How does an antibody hold a surface where greasy and charged side chains sit side by side? This site on a DUF1330 domain-containing protein from Pseudomonadota mixes proline, phenylalanine and methionine with lysine, glutamate and arginine, across helix, strand and loop. A binder has to cover the first group without stranding the second away from water.

The target sequence: MAAYVVITREKTLDPAKLDEYKQVAPATFERHPVMMLASHGRKEVVEGPPIDEILILEFASYDEAIAWYRSPEYQAVSETRLQGGEYRIIITEGLTAM

The starting antibody Fv: VH: EVQLVQSGAEVKKPGSSVKVSCKASGGNIRNYMLSWVRQAPGQGLEWMGAIFFGLDTANYAQKFQGRVTITADESTSTAYMELSSLRSEDTAVYYCARSKFFSLNFLYWGQGTLVTVSS VL: NFMLTQPHSVSESPGKTVTISCTRSSGSITSFIVQWYQQRPGSAPTTVIYEDDERPSGVPDRFSGSIDSSSNSASLTISGLKTEDEADYYCQSSDNPWTSAVFGGGTKLTVL

Folding the sequences together gives this model.
Amino acid sequence: MAAYVVITREKTLDPAKLDEYKQVAPATFERHPVMMLASHGRKEVVEGPPIDEILILEFASYDEAIAWYRSPEYQAVSETRLQGGEYRIIITEGLTAM
Amino acid sequence: EVQLVQSGAEVKKPGSSVKVSCKASGGNIRNYMLSWVRQAPGQGLEWMGAIFFGLDTANYAQKFQGRVTITADESTSTAYMELSSLRSEDTAVYYCARSKFFSLNFLYWGQGTLVTVSS
Amino acid sequence: NFMLTQPHSVSESPGKTVTISCTRSSGSITSFIVQWYQQRPGSAPTTVIYEDDERPSGVPDRFSGSIDSSSNSASLTISGLKTEDEADYYCQSSDNPWTSAVFGGGTKLTVL
């Protein structure tokens, strides 16, 4: 079953740190194949608190999504991300894909 | 299914700029890395830089830093490479290339665009 | 920074097997993936091997890739050589999958 990582930036703290993070984050996907389902498109918060950004990633399985997030490579760059903003990140198993 | 179709050949004078386009089919530009690679006559392949629109970031080979800019227009699925301050050694075939995943593995190649810089 | 070194040319007879080497000057060949590209005269490159040993759809199984950590090298092996295999072959790798790509100097394969 495919799995999804839903990433929201709830608050932007330091845009320079986010720029730094963006330069190193792509390398963490090399051994963790991923599809971006939503990235920097139109969005509207129709209920609830505002957010600054949302990304939705698809992995081939829940275990693969967890392996990427918990990888030493990603964890090393995530500290820079957290200096740049406050986030909510949820990993969820999807329904059987067609 | 995946195709990369580039703009036509260009003849340029030294000191000018060139902008080459690469129209991509088969997926959203935010889901892959797109690179530019050039080949001077009789020479090998040389990577110039790449863009990852998924995180709004680009990287350039040190040799081209300051002279090359890679951009894209998502609405048309078209990437662009602009090279400024042209010299005769910039005469080459310029290729766009696309990875299968978020890595510098050039799985799909455009047909190439000849840029001739003549004095 | 690193270099990928390939033999300048190789030749072999139709039906035989040839191996083209690609030696990495610094850092481990196993730390980053290796690709192989075929370029016929007047044509754009095409990918024959990606991720060390994977073949894209449409590439015959007589093309294979391998890694040798002891010699710090990658190899492209072409068995059952055909005259249509006569081309230039480039290996490519990186020391960061995002910020650089390095090509080998290319190997001209002649099928005699």
């Amino acid at each position: 079953m495919a799995a999804y990582v839903v990433i929201t930036r709830e608050k932007t703290l330091d845009p320079a740190k986010l720029d730094e993070y963006k330069q190193v984050a792509p390398a963490t996907f090399e051994r963790h194949p991923v599809m971006m389902l939503a990235s920097h498109g139109r969005k509207e918060v129709v209920e609830g608190p505002p957010i600054d950004e949302i990304l939705i990633l698809e992995f081939a399985s829940y275990d693969e999504a967890i392996a990427w997030y918990r990888s030493p490579e990603y964890q090393a760059v995530s500290e820079t991300r957290l200096q740049g903003g406050e986030y909510r990140i949820i990993i969820t198993e999807g329904l059987t894909a067609m | 299914e995946v195709q990369l179709v580039q703009s036509g050949a260009e003849v340029k004078k030294p000191g000018s700029s060139v902008k080459v386009s690469c129209k991509a089919s088969g997926g959203n530009i935010r889901n892959y890395m797109l690179s530019w690679v050039r080949q001077a006559p009789g020479q090998g392949l040389e990577w110039m830089g790449a863009i990852f629109f998924g995180l709004d970031t680009a990287n350039y080979a040190q040799k081209f830093q300051g002279r090359v800019t890679i951009t894209a227009d998502e609405s048309t699925s078209t990437a662009y490479m602009e090279l400024s301050s042209l010299r005769s050694e910039d005469t080459a075939v310029y290729y766009c290339a696309r990875s299968k995943f978020f890595s510098l593995n050039f799985l799909y190649w455009g047909q190439g665009t000849l840029v001739t810089v003549s004095s | 920074n690193f270099m990928l070194t390939q033999p300048h040319s190789v030749s072999e007879s139709p039906g035989k097997t040839v191996t083209i080497s690609c030696t990495r000057s610094s850092g481990s060949i196993t730390s980053f993936i290796v690709q192989w590209y075929q370029q016929r005269p007047g044509s754009a490159p095409t990918t024959v091997i990606y991720e060390d040993d994977e073949r894209p759809s449409g590439v015959p199984d007589r093309f294979s890739g391998s890694i040798d950590s002891s010699s710090n090298s990658a190899s492209l092996t072409i068995s059952g050589l055909k005259t249509e295999d006569e081309a230039d072959y480039y290996c490519q790798s990186s020391d960061n999958p995002w910020t650089s790509a390095v090509f080998g100097g290319g190997t001209k394969l002649t099928v005699l």

All structures and effects on binding here come from computation, with nothing measured at the bench. Numbering runs sequentially along each chain, without an antibody scheme. Each trial mutates the template, meaning the best design so far.

## Trial 1: Light-chain 97 and 98

With light-chain Pro97→Arg + Trp98→Gly, the predicted grip on the target tightens greatly. In CDR-L3, proline lay against target Ala27 and Glu30, while tryptophan covered Pro26 and hydrogen-bonded to the Gln23 backbone. Their replacements only graze the target, but light-chain Phe32 and Ile33 gain packing, perhaps because CDR-L1 can now settle closer. Both mutations enter the template.

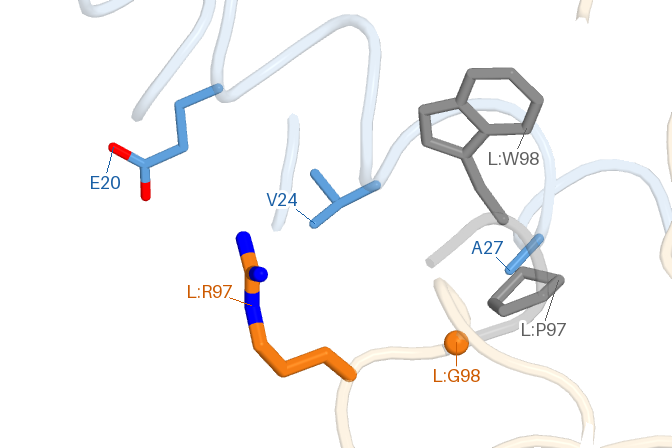
Light-chain Pro97→Arg + Trp98→Gly, with the old binder overlaid on the new pose, old side chains gray, new ones orange, and target Glu20, Val24 and Ala27 blue. These views use one predicted model apiece and draw its polar contacts as dashes; the text goes by what most predictions agree on, which may be fewer bonds.

## Trial 2: Light-chain 33

Under light-chain Ile33→Tyr, the modelled interface becomes neither stronger nor weaker. Tyrosine keeps isoleucine's packing against target Glu30 and Arg31 and its backbone hydrogen bond to Glu30. Light-chain Asp52 loses its salt bridge to target Arg31, with no evident net cost. The template stands.

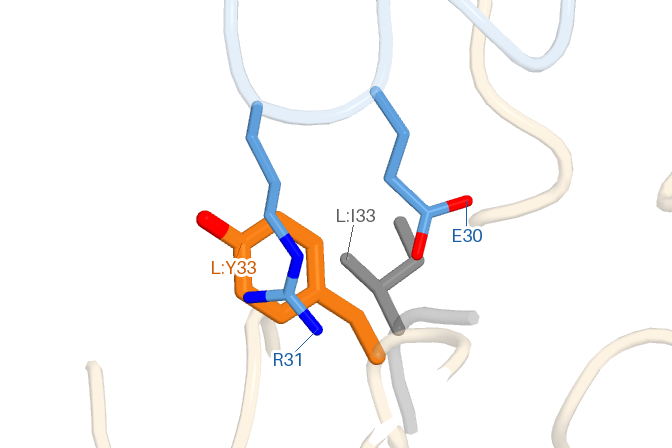
Light-chain Ile33→Tyr beside target Glu30 and Arg31.

## Trial 3: Light-chain 32 and 33

Computationally, the binder carrying light-chain Phe32→Leu + Ile33→Tyr binds less favorably than the template. Leucine still meets target Glu30 but misses Ala27. Since Tyr33 alone is neutral, suspicion falls on leucine, though the Ala27 contact also disappears in trial 2 and cannot by itself explain the drop.

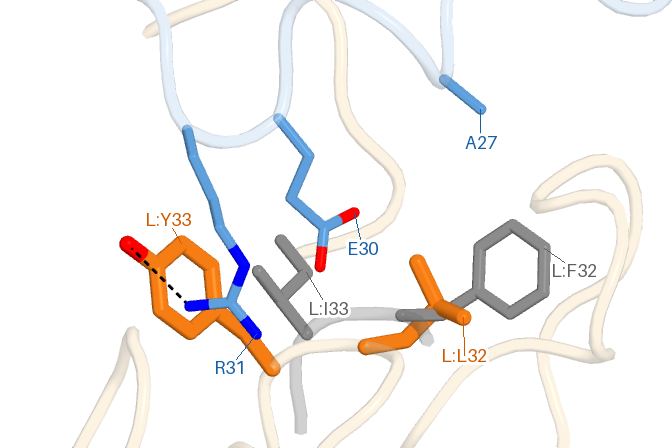
Light-chain Phe32→Leu + Ile33→Tyr near target Ala27, Glu30 and Arg31.

## Trial 4: Heavy-chain 30 and 31

The predicted grip of the heavy-chain Arg30→Asn + Asn31→Gln variant loosens. In CDR-H1, the shorter Asn30 gives up arginine's hydrogen bond to the target Ser39 backbone, while Gln31 preserves the packing and hydrogen bond at Met36. Either mutation could be responsible, and neither is kept.

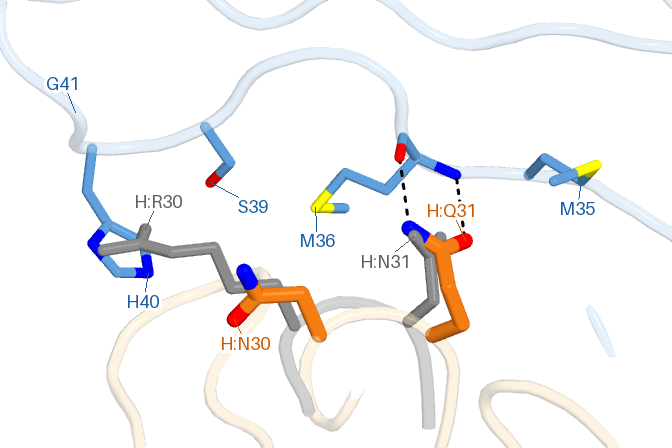
Heavy-chain Arg30→Asn + Asn31→Gln near target Met35, Met36, Ser39 and His40.

## Trial 5: Heavy-chain 101

Under heavy-chain Phe101→Asn, the interface is predicted to become stronger. This CDR-H3 phenylalanine rested on target Pro33, whereas asparagine has no lasting contact. Heavy-chain Met33 now reaches target Pro26, so shedding the ring may let neighboring loops sit better. Asn101 joins the template.

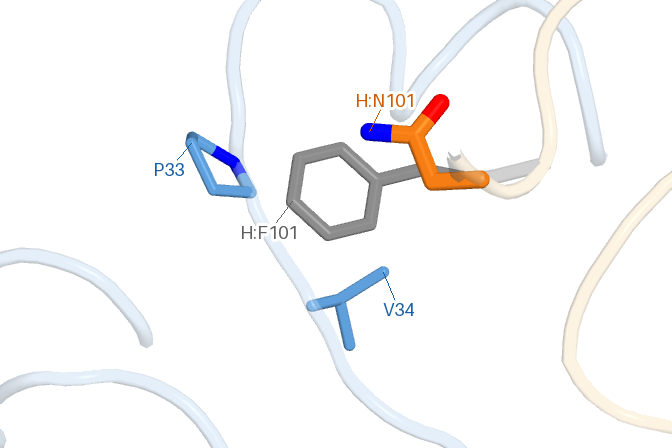
Heavy-chain Phe101→Asn beside target Pro33 and Val34.

## Trial 6: Heavy-chain 33 and 53

Computationally, heavy-chain Met33→Gly + Phe53→Leu binds more favorably than the template. Methionine's contact with target Pro26 goes, and neither new residue steadily touches the target. The benefit looks indirect: in CDR-H2, Leu55 gains target Phe29 and Asp56 forms a salt bridge with target Lys22. Smaller side chains may give that loop room to shift. Both carry forward.

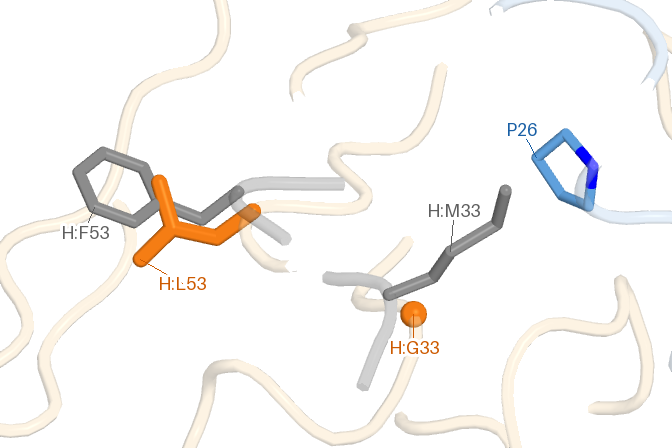
Heavy-chain Met33→Gly + Phe53→Leu with target Pro26.

## Trial 7: Heavy-chain 30 and 58

With heavy-chain Arg30→Asn + Ala58→Thr, the modelled grip neither tightens nor loosens. The hydrogen bond from position 30 to target Ser39 disappears again, and position 58 loses a faint touch on Gln23. That bond seems dispensable here. The template is unchanged.

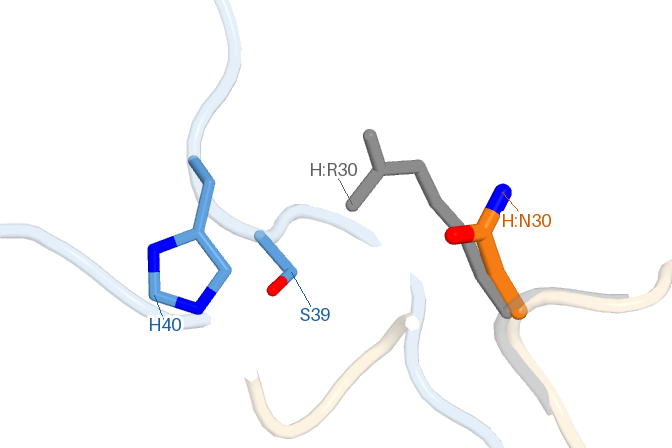
Heavy-chain Arg30→Asn near target Ser39 and His40.

## Trial 8: Heavy-chain 107 and light-chain 97

Under heavy-chain Leu107→Val + light-chain Arg97→Ser, the predicted interface is about as strong as before. Position 107 has no stable target contact either way, and serine skims target Val24 much as arginine did. Arginine's charge therefore seems inessential. Neither mutation is adopted.

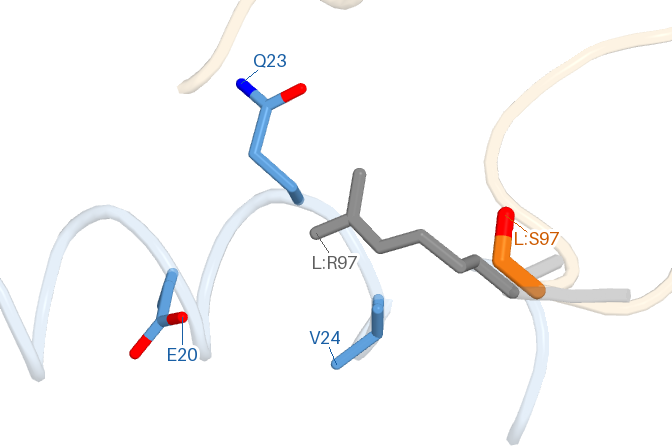
Light-chain Arg97→Ser near target Glu20, Gln23 and Val24.

## Trial 9: Heavy-chain 56 and 58

The binder carrying heavy-chain Asp56→Thr + Ala58→His is computed to bind less favorably than the template. Threonine stays against target His40 but trades the Lys22 salt bridge for a hydrogen bond. Histidine, like alanine, only brushes target Gln23. The lost charge pair is the likelier cause, though it is not tested alone.

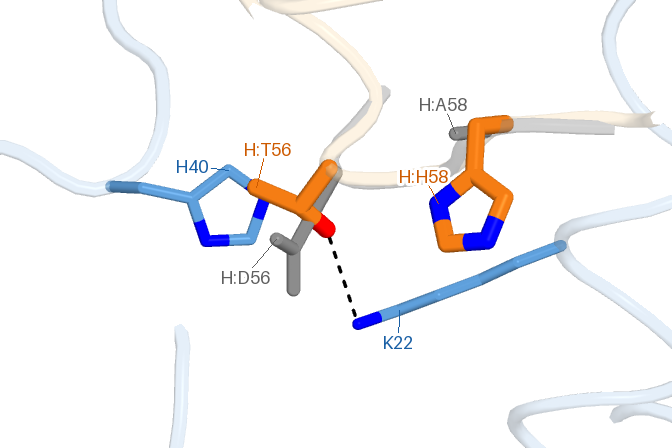
Heavy-chain Asp56→Thr + Ala58→His with target Lys22 and His40.

## Trial 10: Light-chain 30 and 33

The predicted grip of light-chain Thr30→Val + Ile33→Leu is essentially unchanged. Leucine reproduces isoleucine's contacts with target Glu30 and Arg31. Position 30, formerly just grazing Arg31, gains a backbone hydrogen bond to it, possibly offsetting the loss of light-chain Asp52's salt bridge. The template stays.

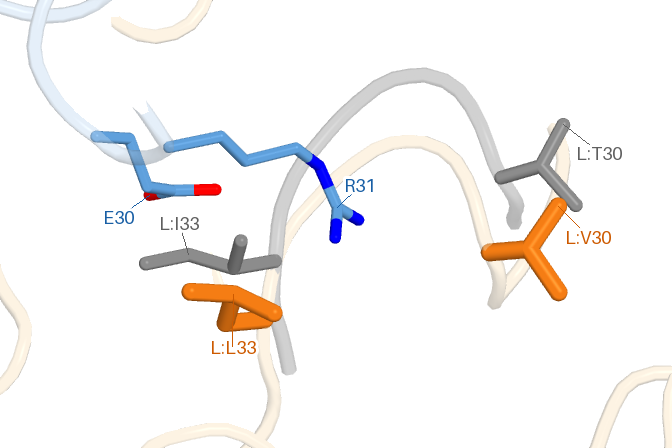
Light-chain Thr30→Val + Ile33→Leu beside target Glu30 and Arg31.

## Trial 11: Heavy-chain 103

Under heavy-chain Ser103→Arg, the modelled interface becomes much weaker. Serine sits against target Glu30, seemingly a natural partner for arginine, yet the new residue hydrogen-bonds to its backbone and forms no salt bridge. Light-chain Ile33 and Asp52 both lose target Arg31, suggesting that the bulk crowds the neighboring light chain. Serine stays.

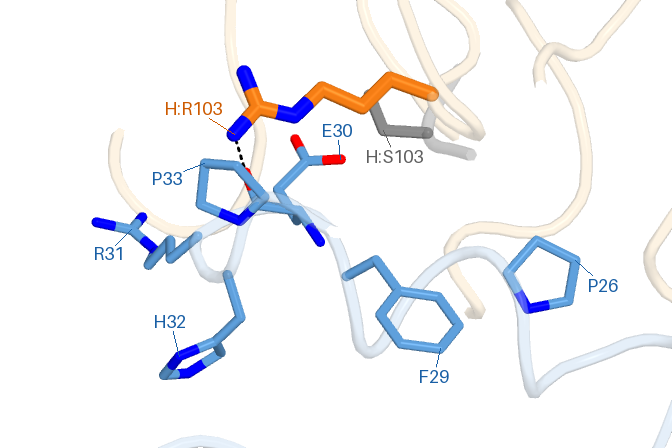
Heavy-chain Ser103→Arg among target Pro26, Phe29, Glu30 and Arg31.

## Trial 12: Light-chain 98

Computationally, light-chain Gly98→Phe binds comparably to the template. Where glycine hardly reached target Ala27, the ring covers Pro26, Ala27 and Glu30. But heavy-chain Phe102 and Ser103 lose their contacts with Pro26 and Glu30, respectively, so the ring may simply take over surface already covered. Glycine remains.

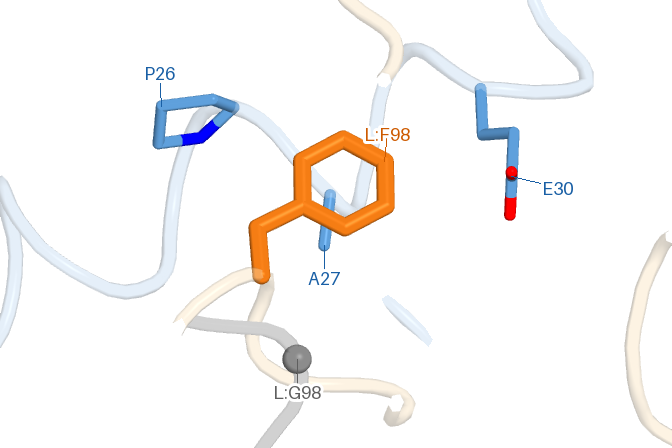
Light-chain Gly98→Phe with target Pro26, Ala27 and Glu30.

## Trial 13: Heavy-chain 57 and 103

With heavy-chain Thr57→Gly + Ser103→Tyr, the predicted grip loosens sharply. Glycine surrenders most of threonine's contact with target Lys22. Tyrosine still meets target Glu30, but light-chain Ile33 and Asp52 again lose Arg31. The echo of trial 11 points to crowding at 103, although Gly57 may contribute. Both are dropped.

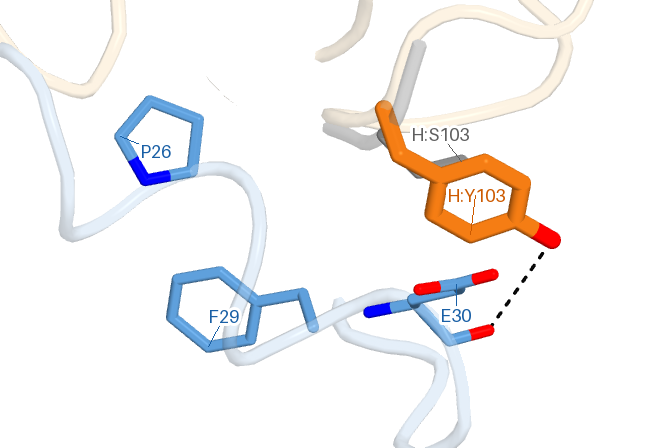
Heavy-chain Ser103→Tyr near target Pro26, Phe29 and Glu30.

## Trial 14: Light-chain 52

Under light-chain Asp52→Glu, the interface is expected to become neither stronger nor weaker. This CDR-L2 carboxylate pairs with target Arg31 at either length, plausibly because flexible side chains absorb the extra methylene. The template keeps aspartate.

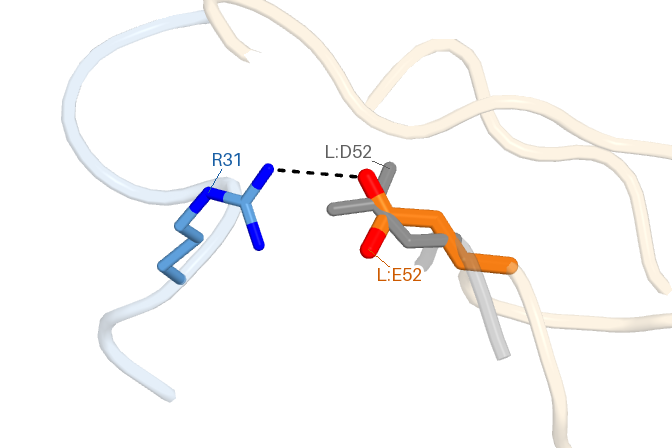
Light-chain Asp52→Glu beside target Arg31.

## Trial 15: Heavy-chain 102

The heavy-chain Phe102→Val variant is computed to bind about as well as the template. Phenylalanine spans target Pro26, Phe29, Val34 and Met36, while valine retains only Phe29 and Met36. That hydrophobic contact may suffice, perhaps helped by a new hydrogen bond from light-chain Ser94 to target Glu30. Phenylalanine stays.

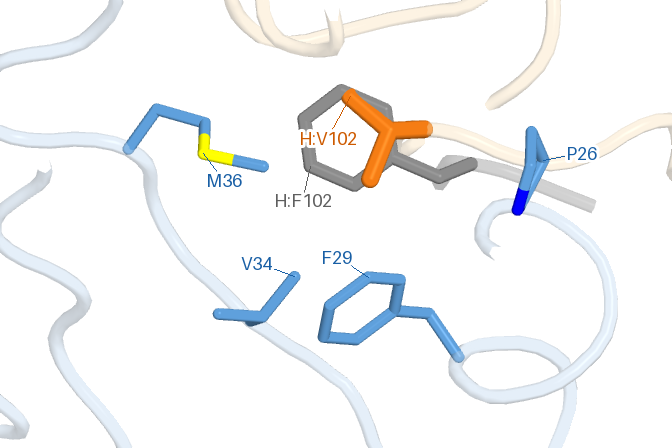
Heavy-chain Phe102→Val with target Pro26, Phe29, Val34 and Met36.

## Trial 16: Heavy-chain 55 and light-chain 97

The predicted grip of heavy-chain Leu55→Asp + light-chain Arg97→Lys loosens greatly. Leucine lay on target Pro26, Phe29 and Met36, while arginine only skimmed Gln23 and Val24. The variant cannot be placed reliably, so its contacts are unknown. Putting a carboxylate on a hydrophobic patch is a more plausible cause than the conservative lysine swap. Neither is kept.

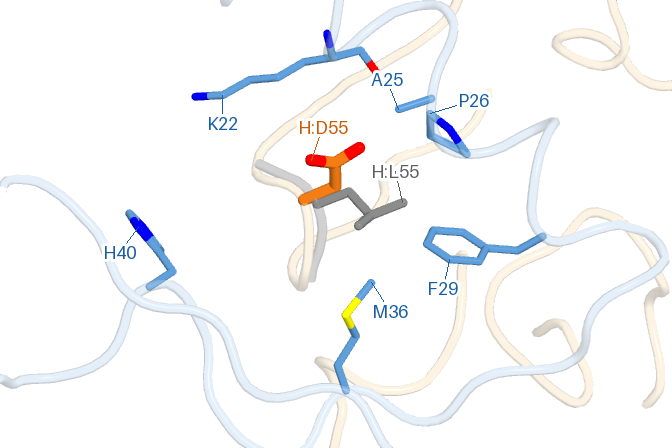
Heavy-chain Leu55→Asp with target residues including Pro26, Phe29 and Met36.

## Trial 17: Heavy-chain 54

Under heavy-chain Gly54→Arg, the modelled interface becomes far weaker. Arginine keeps glycine's backbone hydrogen bond to target Ser39 and adds packing on Met36. However, heavy-chain Arg30 and Asn31 lose their hydrogen bonds to the target backbone, and Asn31 leaves Met35. The new side chain appears to displace CDR-H1, and glycine is retained.

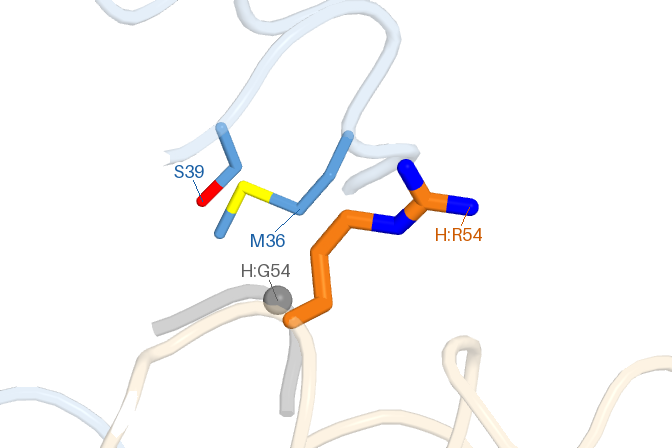
Heavy-chain Gly54→Arg beside target Met36 and Ser39.

## Trial 18: Heavy-chain 31 and light-chain 32

Computationally, heavy-chain Asn31→Trp + light-chain Phe32→Arg binds on a par with the template. Tryptophan keeps the hydrogen bond and packing at target Met36 but misses Met35. Arginine replaces packing on target Glu30 with a salt bridge, while light-chain Asp52 loses its own to Arg31. Gains and losses seem to cancel, and the template stands.

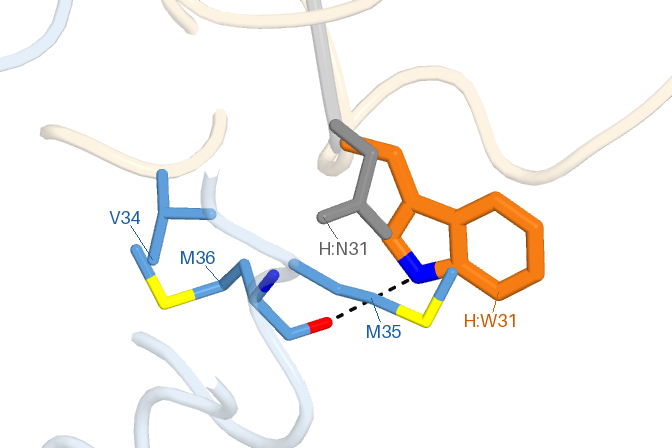
Heavy-chain Asn31→Trp near target Val34, Met35 and Met36.

## What this target wants

The best design is the trial 6 variant, predicted to bind far better than the start. It carries light-chain Pro97→Arg + Trp98→Gly and heavy-chain Met33→Gly + Phe53→Leu + Phe101→Asn.

Its sequence: VH: EVQLVQSGAEVKKPGSSVKVSCKASGGNIRNYGLSWVRQAPGQGLEWMGAIFLGLDTANYAQKFQGRVTITADESTSTAYMELSSLRSEDTAVYYCARSKNFSLNFLYWGQGTLVTVSS VL: NFMLTQPHSVSESPGKTVTISCTRSSGSITSFIVQWYQQRPGSAPTTVIYEDDERPSGVPDRFSGSIDSSSNSASLTISGLKTEDEADYYCQSSDNRGTSAVFGGGTKLTVL

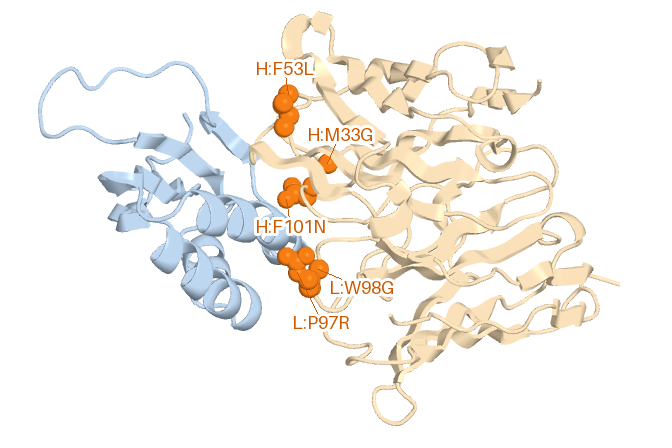
The final complex, with the target pale blue, the binder pale orange and side chains that differ from the start as orange spheres.

The predictions favor a hydrophobic center, with heavy-chain Leu55 and Phe102 covering target Pro26, Phe29 and Met36, although valine also serves at 102. Around it, they favor an acid at heavy-chain 56 for target Lys22, and hydrogen bonds from heavy-chain 31 and 54 to target Met36 and Ser39. Light-chain 32 and 33 cover target Glu30 and Arg31. Position 32 suits phenylalanine, or arginine in the pairing tried, while 33 accepts isoleucine, leucine or tyrosine. Either acid works at light-chain 52, whose salt bridge appears optional.

The models argue against bulk at heavy-chain 54 and 103 and, less directly, against a negative charge at heavy-chain 55 or leucine at light-chain 32. They also prefer asparagine to phenylalanine at heavy-chain 101, and the smaller pair at heavy-chain 33 and 53. On this surface, giving up one contact can pay when neighboring loops gain others.